Formamidopyrimidine-DNA glycosylase, a DNA repair enzyme, here from Alphaproteobacteria, presents a site where nonpolar side chains lie among charged groups on helices and loops. A binder must cover the greasy patches without burying a charge that has no partner. The candidate is a helical minibinder of 89 residues. All structures here are computed, and every verdict on binding is a prediction drawn from a modelled interface, not a measurement.

Target sequence: MPELPEVETVTTGLNFAIKNLIVKKVHVNRYDLRIKVSNEITSVLNNLKVIAVKRRAKFGIIHFENEYSVVFHLGMSGRIVIDRETFTPLQKHDHIAIELCKKNNKNYKLRFSFRDPRRFGFFNIYKTHSINYNNLFKALGPEPLADNFSIDNLFNKITKSHSNIKSLLLNQNIISGLGNIYVCEALFLAGISPRTKGYSLSLKQIESLYYKIKAVLLKAIKEGGTSIQDHKKVSGEIGYFQNYLSVYNREKEKCYNNCKEQIIRFKQNGRSTYYCPKCQK

Starting binder: MNLNKEMTEEDEIDFGIKLFKTIERLKDSKDVEDQLERSRAWLILKFALNVLTKEEAEKLVKKVGKKSSGKGEKYLKELKEFLKRILKR

Structure prediction before any mutation:
Amino acid sequence: MPELPEVETVTTGLNFAIKNLIVKKVHVNRYDLRIKVSNEITSVLNNLKVIAVKRRAKFGIIHFENEYSVVFHLGMSGRIVIDRETFTPLQKHDHIAIELCKKNNKNYKLRFSFRDPRRFGFFNIYKTHSINYNNLFKALGPEPLADNFSIDNLFNKITKSHSNIKSLLLNQNIISGLGNIYVCEALFLAGISPRTKGYSLSLKQIESLYYKIKAVLLKAIKEGGTSIQDHKKVSGEIGYFQNYLSVYNREKEKCYNNCKEQIIRFKQNGRSTYYCPKCQK
Amino acid sequence: MNLNKEMTEEDEIDFGIKLFKTIERLKDSKDVEDQLERSRAWLILKFALNVLTKEEAEKLVKKVGKKSSGKGEKYLKELKEFLKRILKR
């Protein structure tokens, strides 16, 4: 379940690997992903240089020469797999793969693939800044790790709502990039119950939540995100934030704050919520 | 932070040292963009170690430690623990 830290890990690793390389070949094994892949992707990218790989919310963006970009979303199961020099055979769920080389060394070869067994993600080409490109990001709230994410903005959006705080933080129009893991973790660190209604939160609670969101995301990025499998090392699988989870997936385990309580799991709007009922009021 | 150009072993070591200096320089900043840059520097350093051979990765960690001030030793410990994890894969 890639959230902001996992996508940041993927895009940072991909940028490190492919920036300034030249596309030599695009393989499309399956066009009918969640968003149909444009047929022109195999010709348009040929011989273009990769300018940069960036992230917006849970989207990865590969900027190429000539104002083209690939935008991808990992969905639930999507990964970027990188092979250098000698390529392993593409697997069944490697839907798109791109081979690249250095301009001055055609024997230097790198391939990355978009592997997505459940096909909830997408991977497609856009003319950068086109109407279709801009519409991907149109309704997204602020980046939690950017200067335009402010305590005042968060306070105003949250305290006018009768929805519970967990649902508000999961709303990508209010704040972008959070999912179930990092909302549960941030609420624990802020001492806020996931059941608390937005209108009842004080400015001090919102200020605490603002800083704890930033802190948990920065720590997760430093640790390479939350990883659930060890065998995907080629894609930059280096995530160890699972060793720092305070509540997520820890139901019936002892709270780390030296209270007497166990972590509670309950269903909230169709998703599992994890919290400590003593520490989070 | 661009390693896709043709690089020698010394170039990779120098890039690693630059990342380590960024991590140290930004350790106490309250600016969110600096904090993100610091987290990215850690992440890139771990990617560099992950794509190197065992011998190259060990040499990078040794060179970073040799050129570090005494304050760098705890960061070097963290890098060594990360290296142990990737070598068990």

Each variant carries substitutions in the binder and is compared with the reference, the best design up to that point.

## Variant 1: positions 47 and 78

In Phe47→Leu + Glu78→Asn, the helix 2 phenylalanine initially rests against target Thr9, Thr12, Gly13, Phe16 and Ile238, while the helix 4 glutamate pairs with target Lys222. The variant is predicted to bind much more weakly and is dropped. No reliable placement emerges. A smaller hydrophobic anchor, a lost salt bridge or both could be responsible.

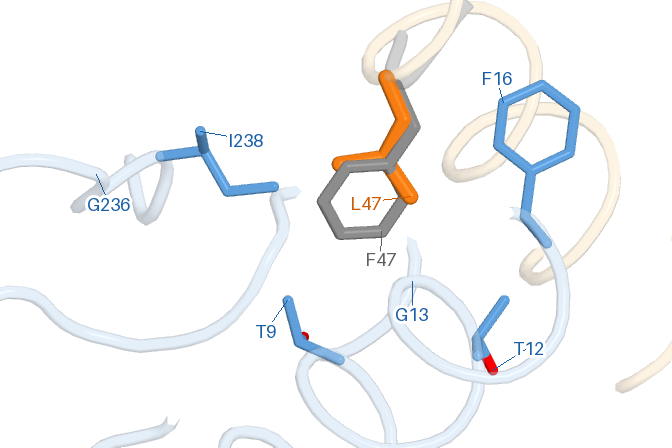
Phe47→Leu near target Thr12, Phe16 and Ile238, with the old side chain gray, the new one orange and target residues blue. The close-ups each come from a single predicted structure, whose polar contacts are dashed; the discussion ignores those that don't recur across predictions.

## Variant 2: positions 7 and 89

Met7→Glu + Arg89→Tyr alters two loop residues with no lasting target contact. The modelled interaction is essentially unchanged, and the reference stays. Glu7 only grazes target Lys102 and Tyr89 finds no partner, suggesting that both are peripheral.

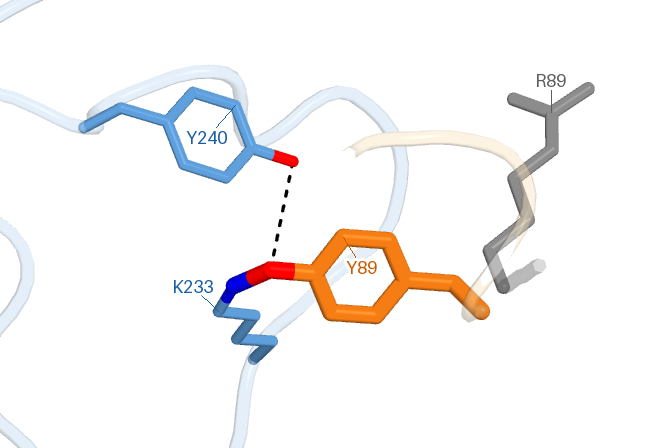
Arg89→Tyr with target Lys233 and Tyr240.

## Variant 3: positions 40 and 78

Arg40→His + Glu78→Met replaces the residues that form salt bridges with target Glu8 and Lys222, respectively. This variant underperforms severely in silico and is discarded. Its position on the target is uncertain. Histidine is shorter than arginine and usually neutral, and methionine is uncharged, so both ion pairs are probably forfeited.

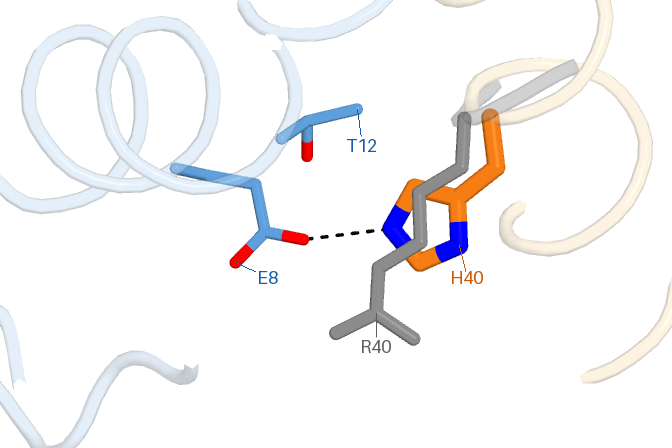
Arg40→His with target Glu8 and Thr12.

## Variant 4: positions 4 and 31

Asn4→Asp + Asp31→Phe changes a loop residue that brushes target Lys102 and another that sits near the like charge of target Asp147. By the model, the variant is far less likely to bind, and it is set aside. No dependable complex forms. Removing a repulsion might have helped, and the original contacts do not explain the loss.

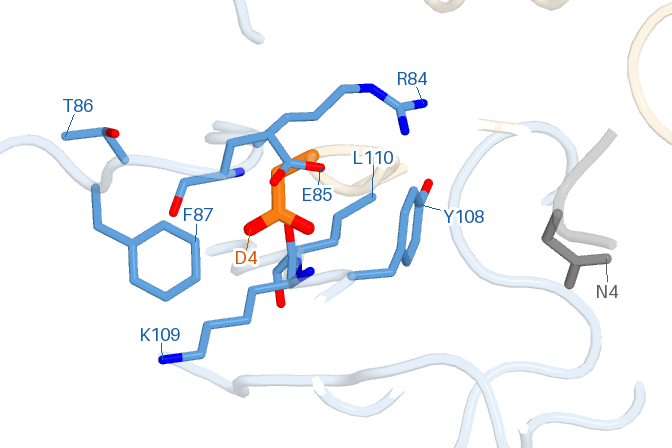
Asn4→Asp, laid onto the reference pose, with target residues including Arg84 and Tyr108.

## Variant 5: positions 3 and 12

In Leu3→Ala + Glu12→Trp, the loop leucine lies against target Phe16, whereas the helix 1 glutamate has no steady partner. The modelled interaction gets stronger, making this the reference. Trp12 now meets target Phe16 as Ala3 nearly lets go, although binder Phe82 loses target Ile238. A broad indole ring plausibly covers the phenylalanine better than leucine does.

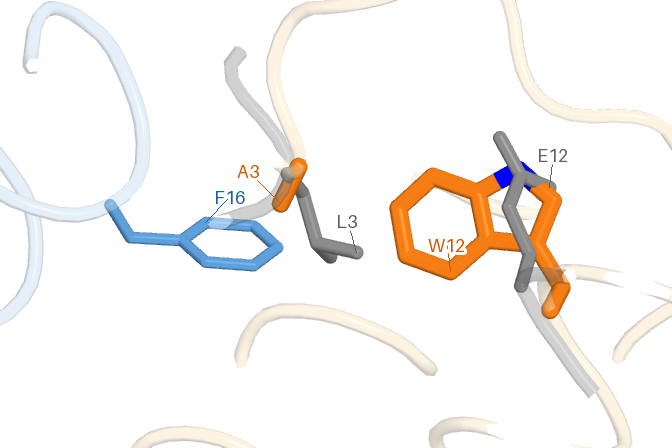
Leu3→Ala + Glu12→Trp around target Phe16.

## Variant 6: positions 39 and 81

Ser39→Val + Glu81→Lys involves a helix 2 serine that hydrogen-bonds to the backbone of target Leu218 and touches Ile221 and Lys222, plus a helix 4 glutamate without steady contacts. The variant is predicted to bind more tightly, and both substitutions are carried forward.

Val39 gives up the hydrogen bond but keeps the packing, and Lys81 has no steady partner in this model. Binder Val32 and Glu33 reach target Ala146, and Glu33 bonds to the backbone of target Asp147. Valine may better suit the hydrocarbon surface of an isoleucine and a lysine stem, though the charge reversal could also contribute.

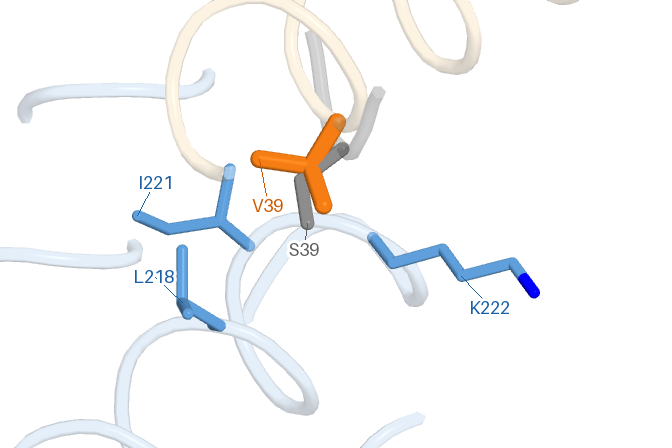
Ser39→Val with target Leu218, Ile221 and Lys222.

## Variant 7: positions 32 and 47

Val32→Pro + Phe47→Ser alters both ends of the helix 2 contact face. The valine touches target Leu145, Ala146 and Lys214, and the phenylalanine now covers target Thr12, Gly13, Phe16 and Ser235. Modelled binding weakens sharply, so neither is kept. Pro32 merely skims the target and Ser47 retains only Phe16, consistent with nonpolar cover being lost at both ends.

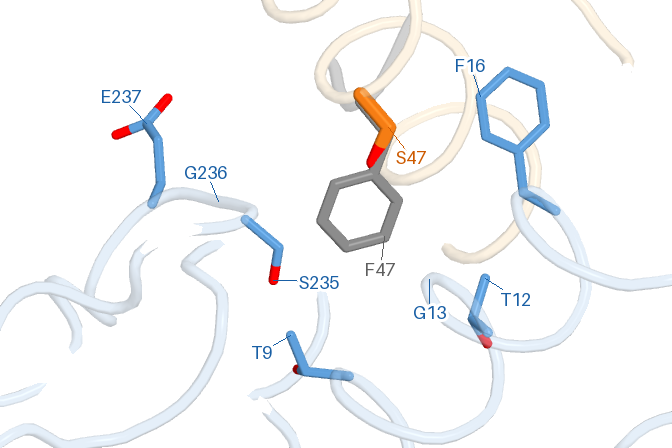
Phe47→Ser with target Thr12, Gly13, Phe16 and neighbors.

## Variant 8: positions 39 and 82

Val39→Ser + Phe82→Glu exchanges the valine lying on target Ile221 and Lys222 and a helix 4 ring lying on target Glu237. The variant underperforms in silico and is not retained. Ser39 makes only glancing contact, Glu82 makes none that lasts, and binder Arg85 leaves target Tyr240. The result fits a preference for valine at 39, but an acid introduced near target Glu237 could also be to blame.

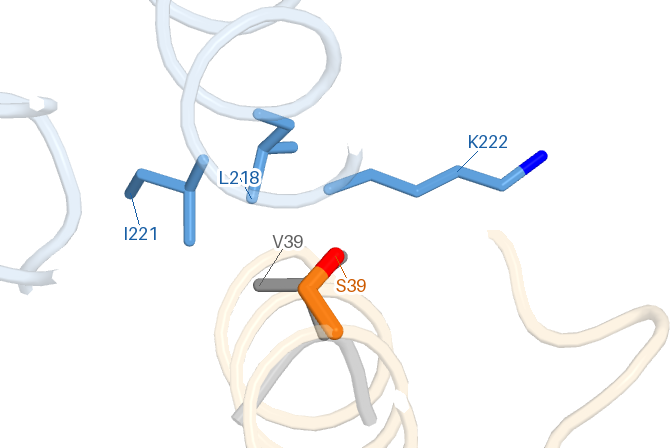
Val39→Ser with target Leu218, Ile221 and Lys222.

## Variant 9: positions 32 and 47

Val32→Phe + Phe47→Leu enlarges the residue against target Leu145 and shrinks the one against target Phe16. Binding is much less likely, by the model, and the reference stands. The binder finds no convincing pose. A ring may crowd the space that valine fills, while leucine may fit its own patch poorly.

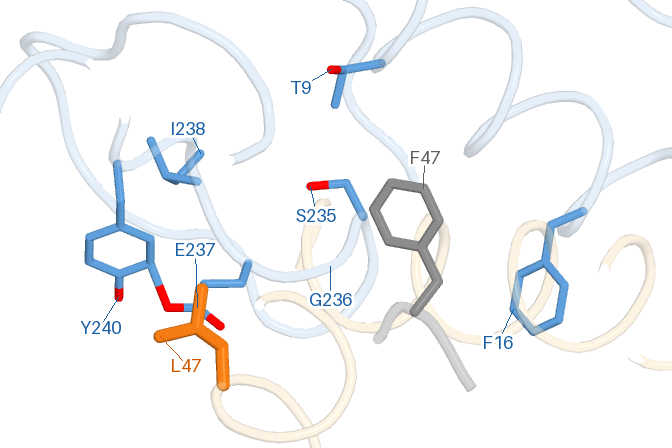
Phe47→Leu, laid onto the reference pose, with target residues including Thr9, Phe16 and Ile238.

## Variant 10: positions 47 and 85

Phe47→Leu + Arg85→Glu combines replacement of the ring over target Thr12, Gly13 and Phe16 with a charge reversal at the helix 4 residue resting on target Tyr240. Predicted binding is weaker, and the pair is dropped. Leu47 makes only faint contact, Glu85 disengages, and binder Trp12 slips off target Phe16. Glutamate probably cannot match arginine's long, flat, cationic side chain against an aromatic ring.

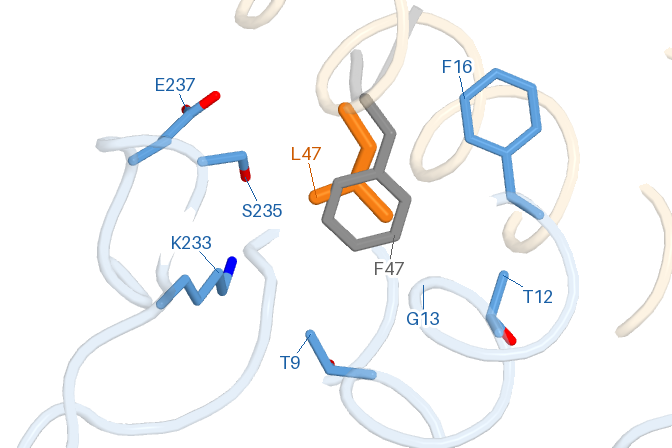
Phe47→Leu with target Thr12, Gly13, Phe16 and neighbors.

## Variant 11: positions 46 and 85

Lys46→Met + Arg85→Ala removes a helix 2 amine bonded to the backbone of target Lys222, along with the side chain against target Tyr240. The modelled interaction gets far weaker, and the variant is rejected. No trustworthy arrangement is found. Methionine cannot donate that hydrogen bond and alanine offers little packing surface, so either could explain the result.

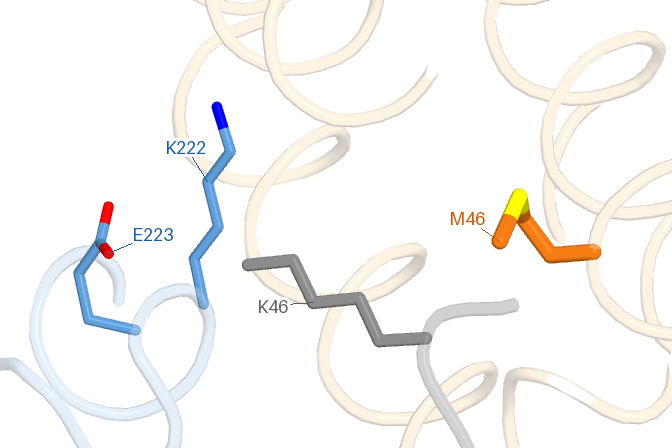
Lys46→Met, laid onto the reference pose, with target Lys222 and Glu223.

## Variant 12: positions 47 and 86

In Phe47→Ile + Ile86→Arg, the ring covering target Thr12, Gly13, Phe16 and Ser235 changes together with a loop residue that has no steady contact. The variant outperforms the reference in silico and replaces it.

Ile47 keeps the first three partners and reaches target Ile238, while Arg86 makes a backbone hydrogen bond to target Tyr240. Binder Lys46 pairs with target Glu223, although binder Glu78 trades its salt bridge for packing. Isoleucine branches closer to the backbone than leucine, which may fit this surface better, but Arg86 may share the credit.

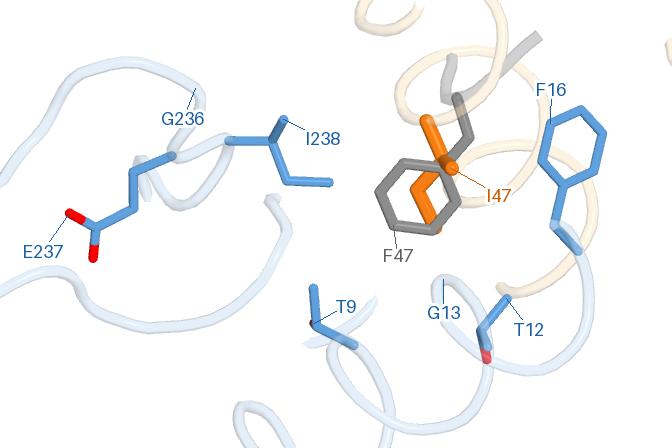
Phe47→Ile with target Thr12, Gly13, Phe16, Ile238 and neighbors.

## Variant 13: positions 47 and 86

Ile47→Thr + Arg86→Leu revisits those residues, one spanning target Thr12, Gly13, Phe16 and Ile238, the other bonded to target Tyr240. The variant is predicted to bind far more weakly and is discarded. Thr47 holds only Phe16, and Leu86 loses contact. Threonine branches like isoleucine but is smaller and polar, suggesting that branching alone is insufficient.

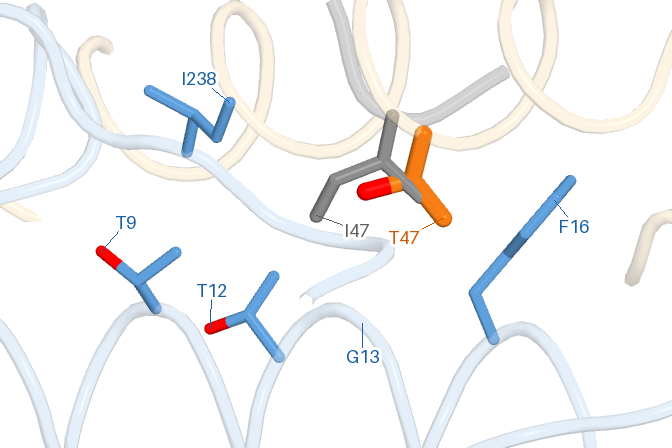
Ile47→Thr with target Thr12, Gly13, Phe16, Ile238 and Thr9.

## Variant 14: positions 36 and 85

Leu36→Phe + Arg85→Asp changes a helix 2 leucine on target Leu145 and the arginine that lies on target Tyr240 and makes a backbone hydrogen bond to it. By the model, binding becomes less likely, so the reference is kept. Phe36 additionally reaches target Glu8, Leu218 and Ile221, but Asp85 scarcely meets Tyr240, and binder Val32 and Gln35 each lose a partner. The larger ring may displace its neighbors, or its gains may be outweighed by losing the arginine.

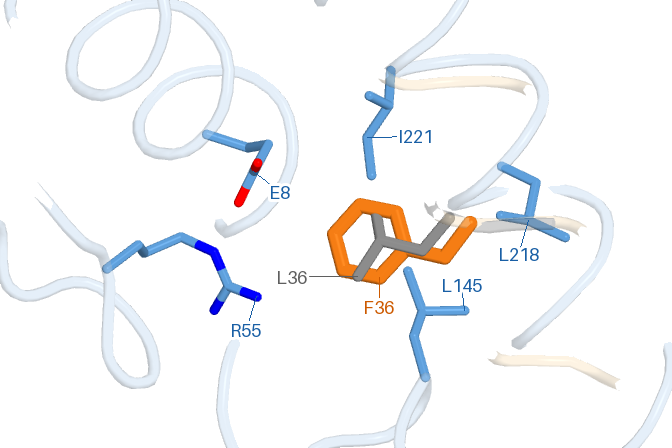
Leu36→Phe with target Glu8, Arg55, Leu145, Leu218 and Ile221.

## Variant 15: positions 4 and 33

In Asn4→Lys + Glu33→Leu, the asparagine lightly touches target Arg84 and Tyr108. The helix 2 glutamate contacts target Ala146 and bonds to the backbone of Asp147, despite that residue's like charge. The variant underperforms badly in silico and is dropped. Lys4 disengages, Leu33 touches Asp147 without the bond, and binder Ile47 loses target Thr12 and Gly13. The hydrogen bond may be worth more than the repulsion costs.

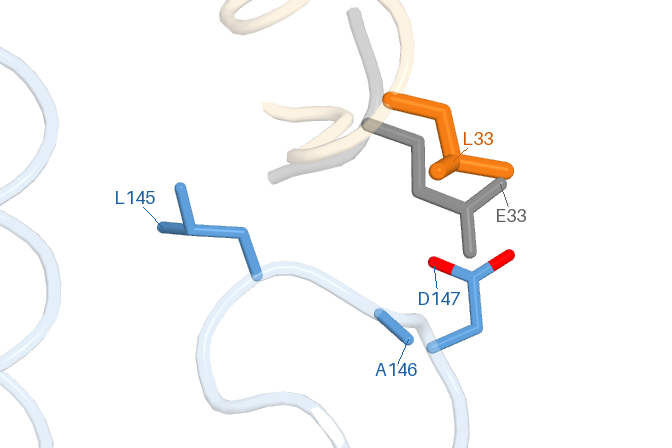
Glu33→Leu with target Leu145, Ala146 and Asp147.

## Variant 16: positions 33 and 48

Glu33→Lys + Ala48→Pro reverses the charge beside target Asp147 and replaces a helix 2 alanine touching target Phe16. The modelled interaction becomes much weaker, leaving the reference in place. No credible pose results. Lysine could attract the aspartate but cannot accept a backbone hydrogen bond through its amine, and proline probably distorts the helix.

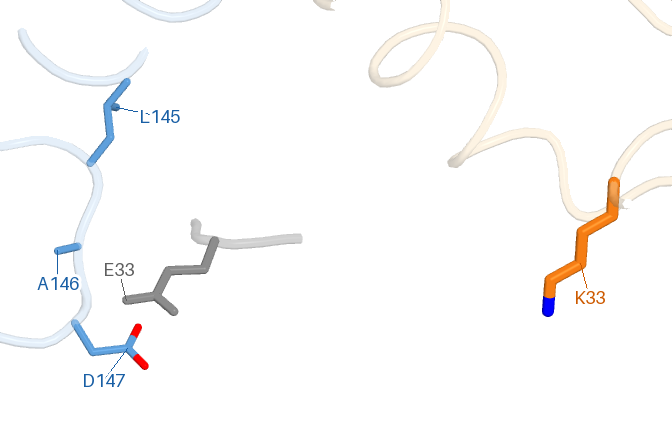
Glu33→Lys, laid onto the reference pose, with target Leu145, Ala146 and Asp147.

## The resulting design

The best design is variant 12, carrying Leu3→Ala + Glu12→Trp + Ser39→Val + Phe47→Ile + Glu81→Lys + Ile86→Arg. It is predicted to bind far more tightly than the start, with a confidently modelled interface in which binder Lys81 also hydrogen-bonds to target Tyr244.

Final binder: MNANKEMTEEDWIDFGIKLFKTIERLKDSKDVEDQLERVRAWLILKIALNVLTKEEAEKLVKKVGKKSSGKGEKYLKELKKFLKRRLKR

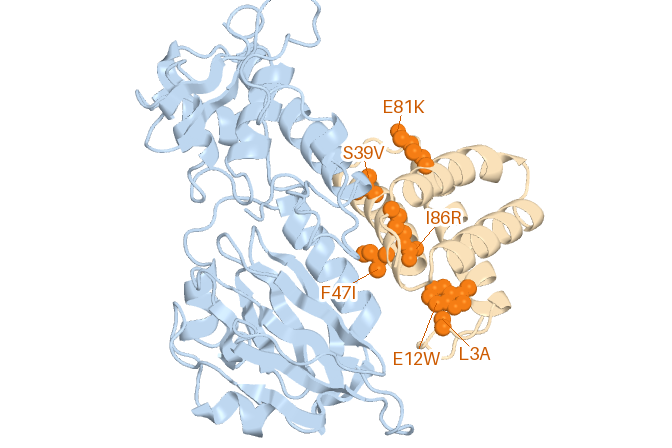
The final complex, with the target pale blue, the binder pale orange and side chains that differ from the start as orange spheres.

## What the site favors

Because substitutions come in pairs, individual preferences remain inferences. The predictions favor a nonpolar face along binder helix 2: Ile47 over target Thr12, Gly13, Phe16 and Ile238, Val39 against target Ile221 and Lys222, and medium-sized Val32 and Leu36 at target Leu145. Binder Trp12 adds aromatic cover for target Phe16.

Around this face, they favor polar groups with specific partners: binder Arg40 with target Glu8, binder Lys46 and Glu78 near target Lys222, binder Glu33 at the backbone of target Asp147, and binder Arg85 and Arg86 at target Tyr240.

They disfavor variants with leucine or small polar residues at binder position 47, acids or alanine at 85, and rings or proline in place of the aliphatic residues at 32, 36 and 48. They also argue against removing a like charge without first checking what else that residue does.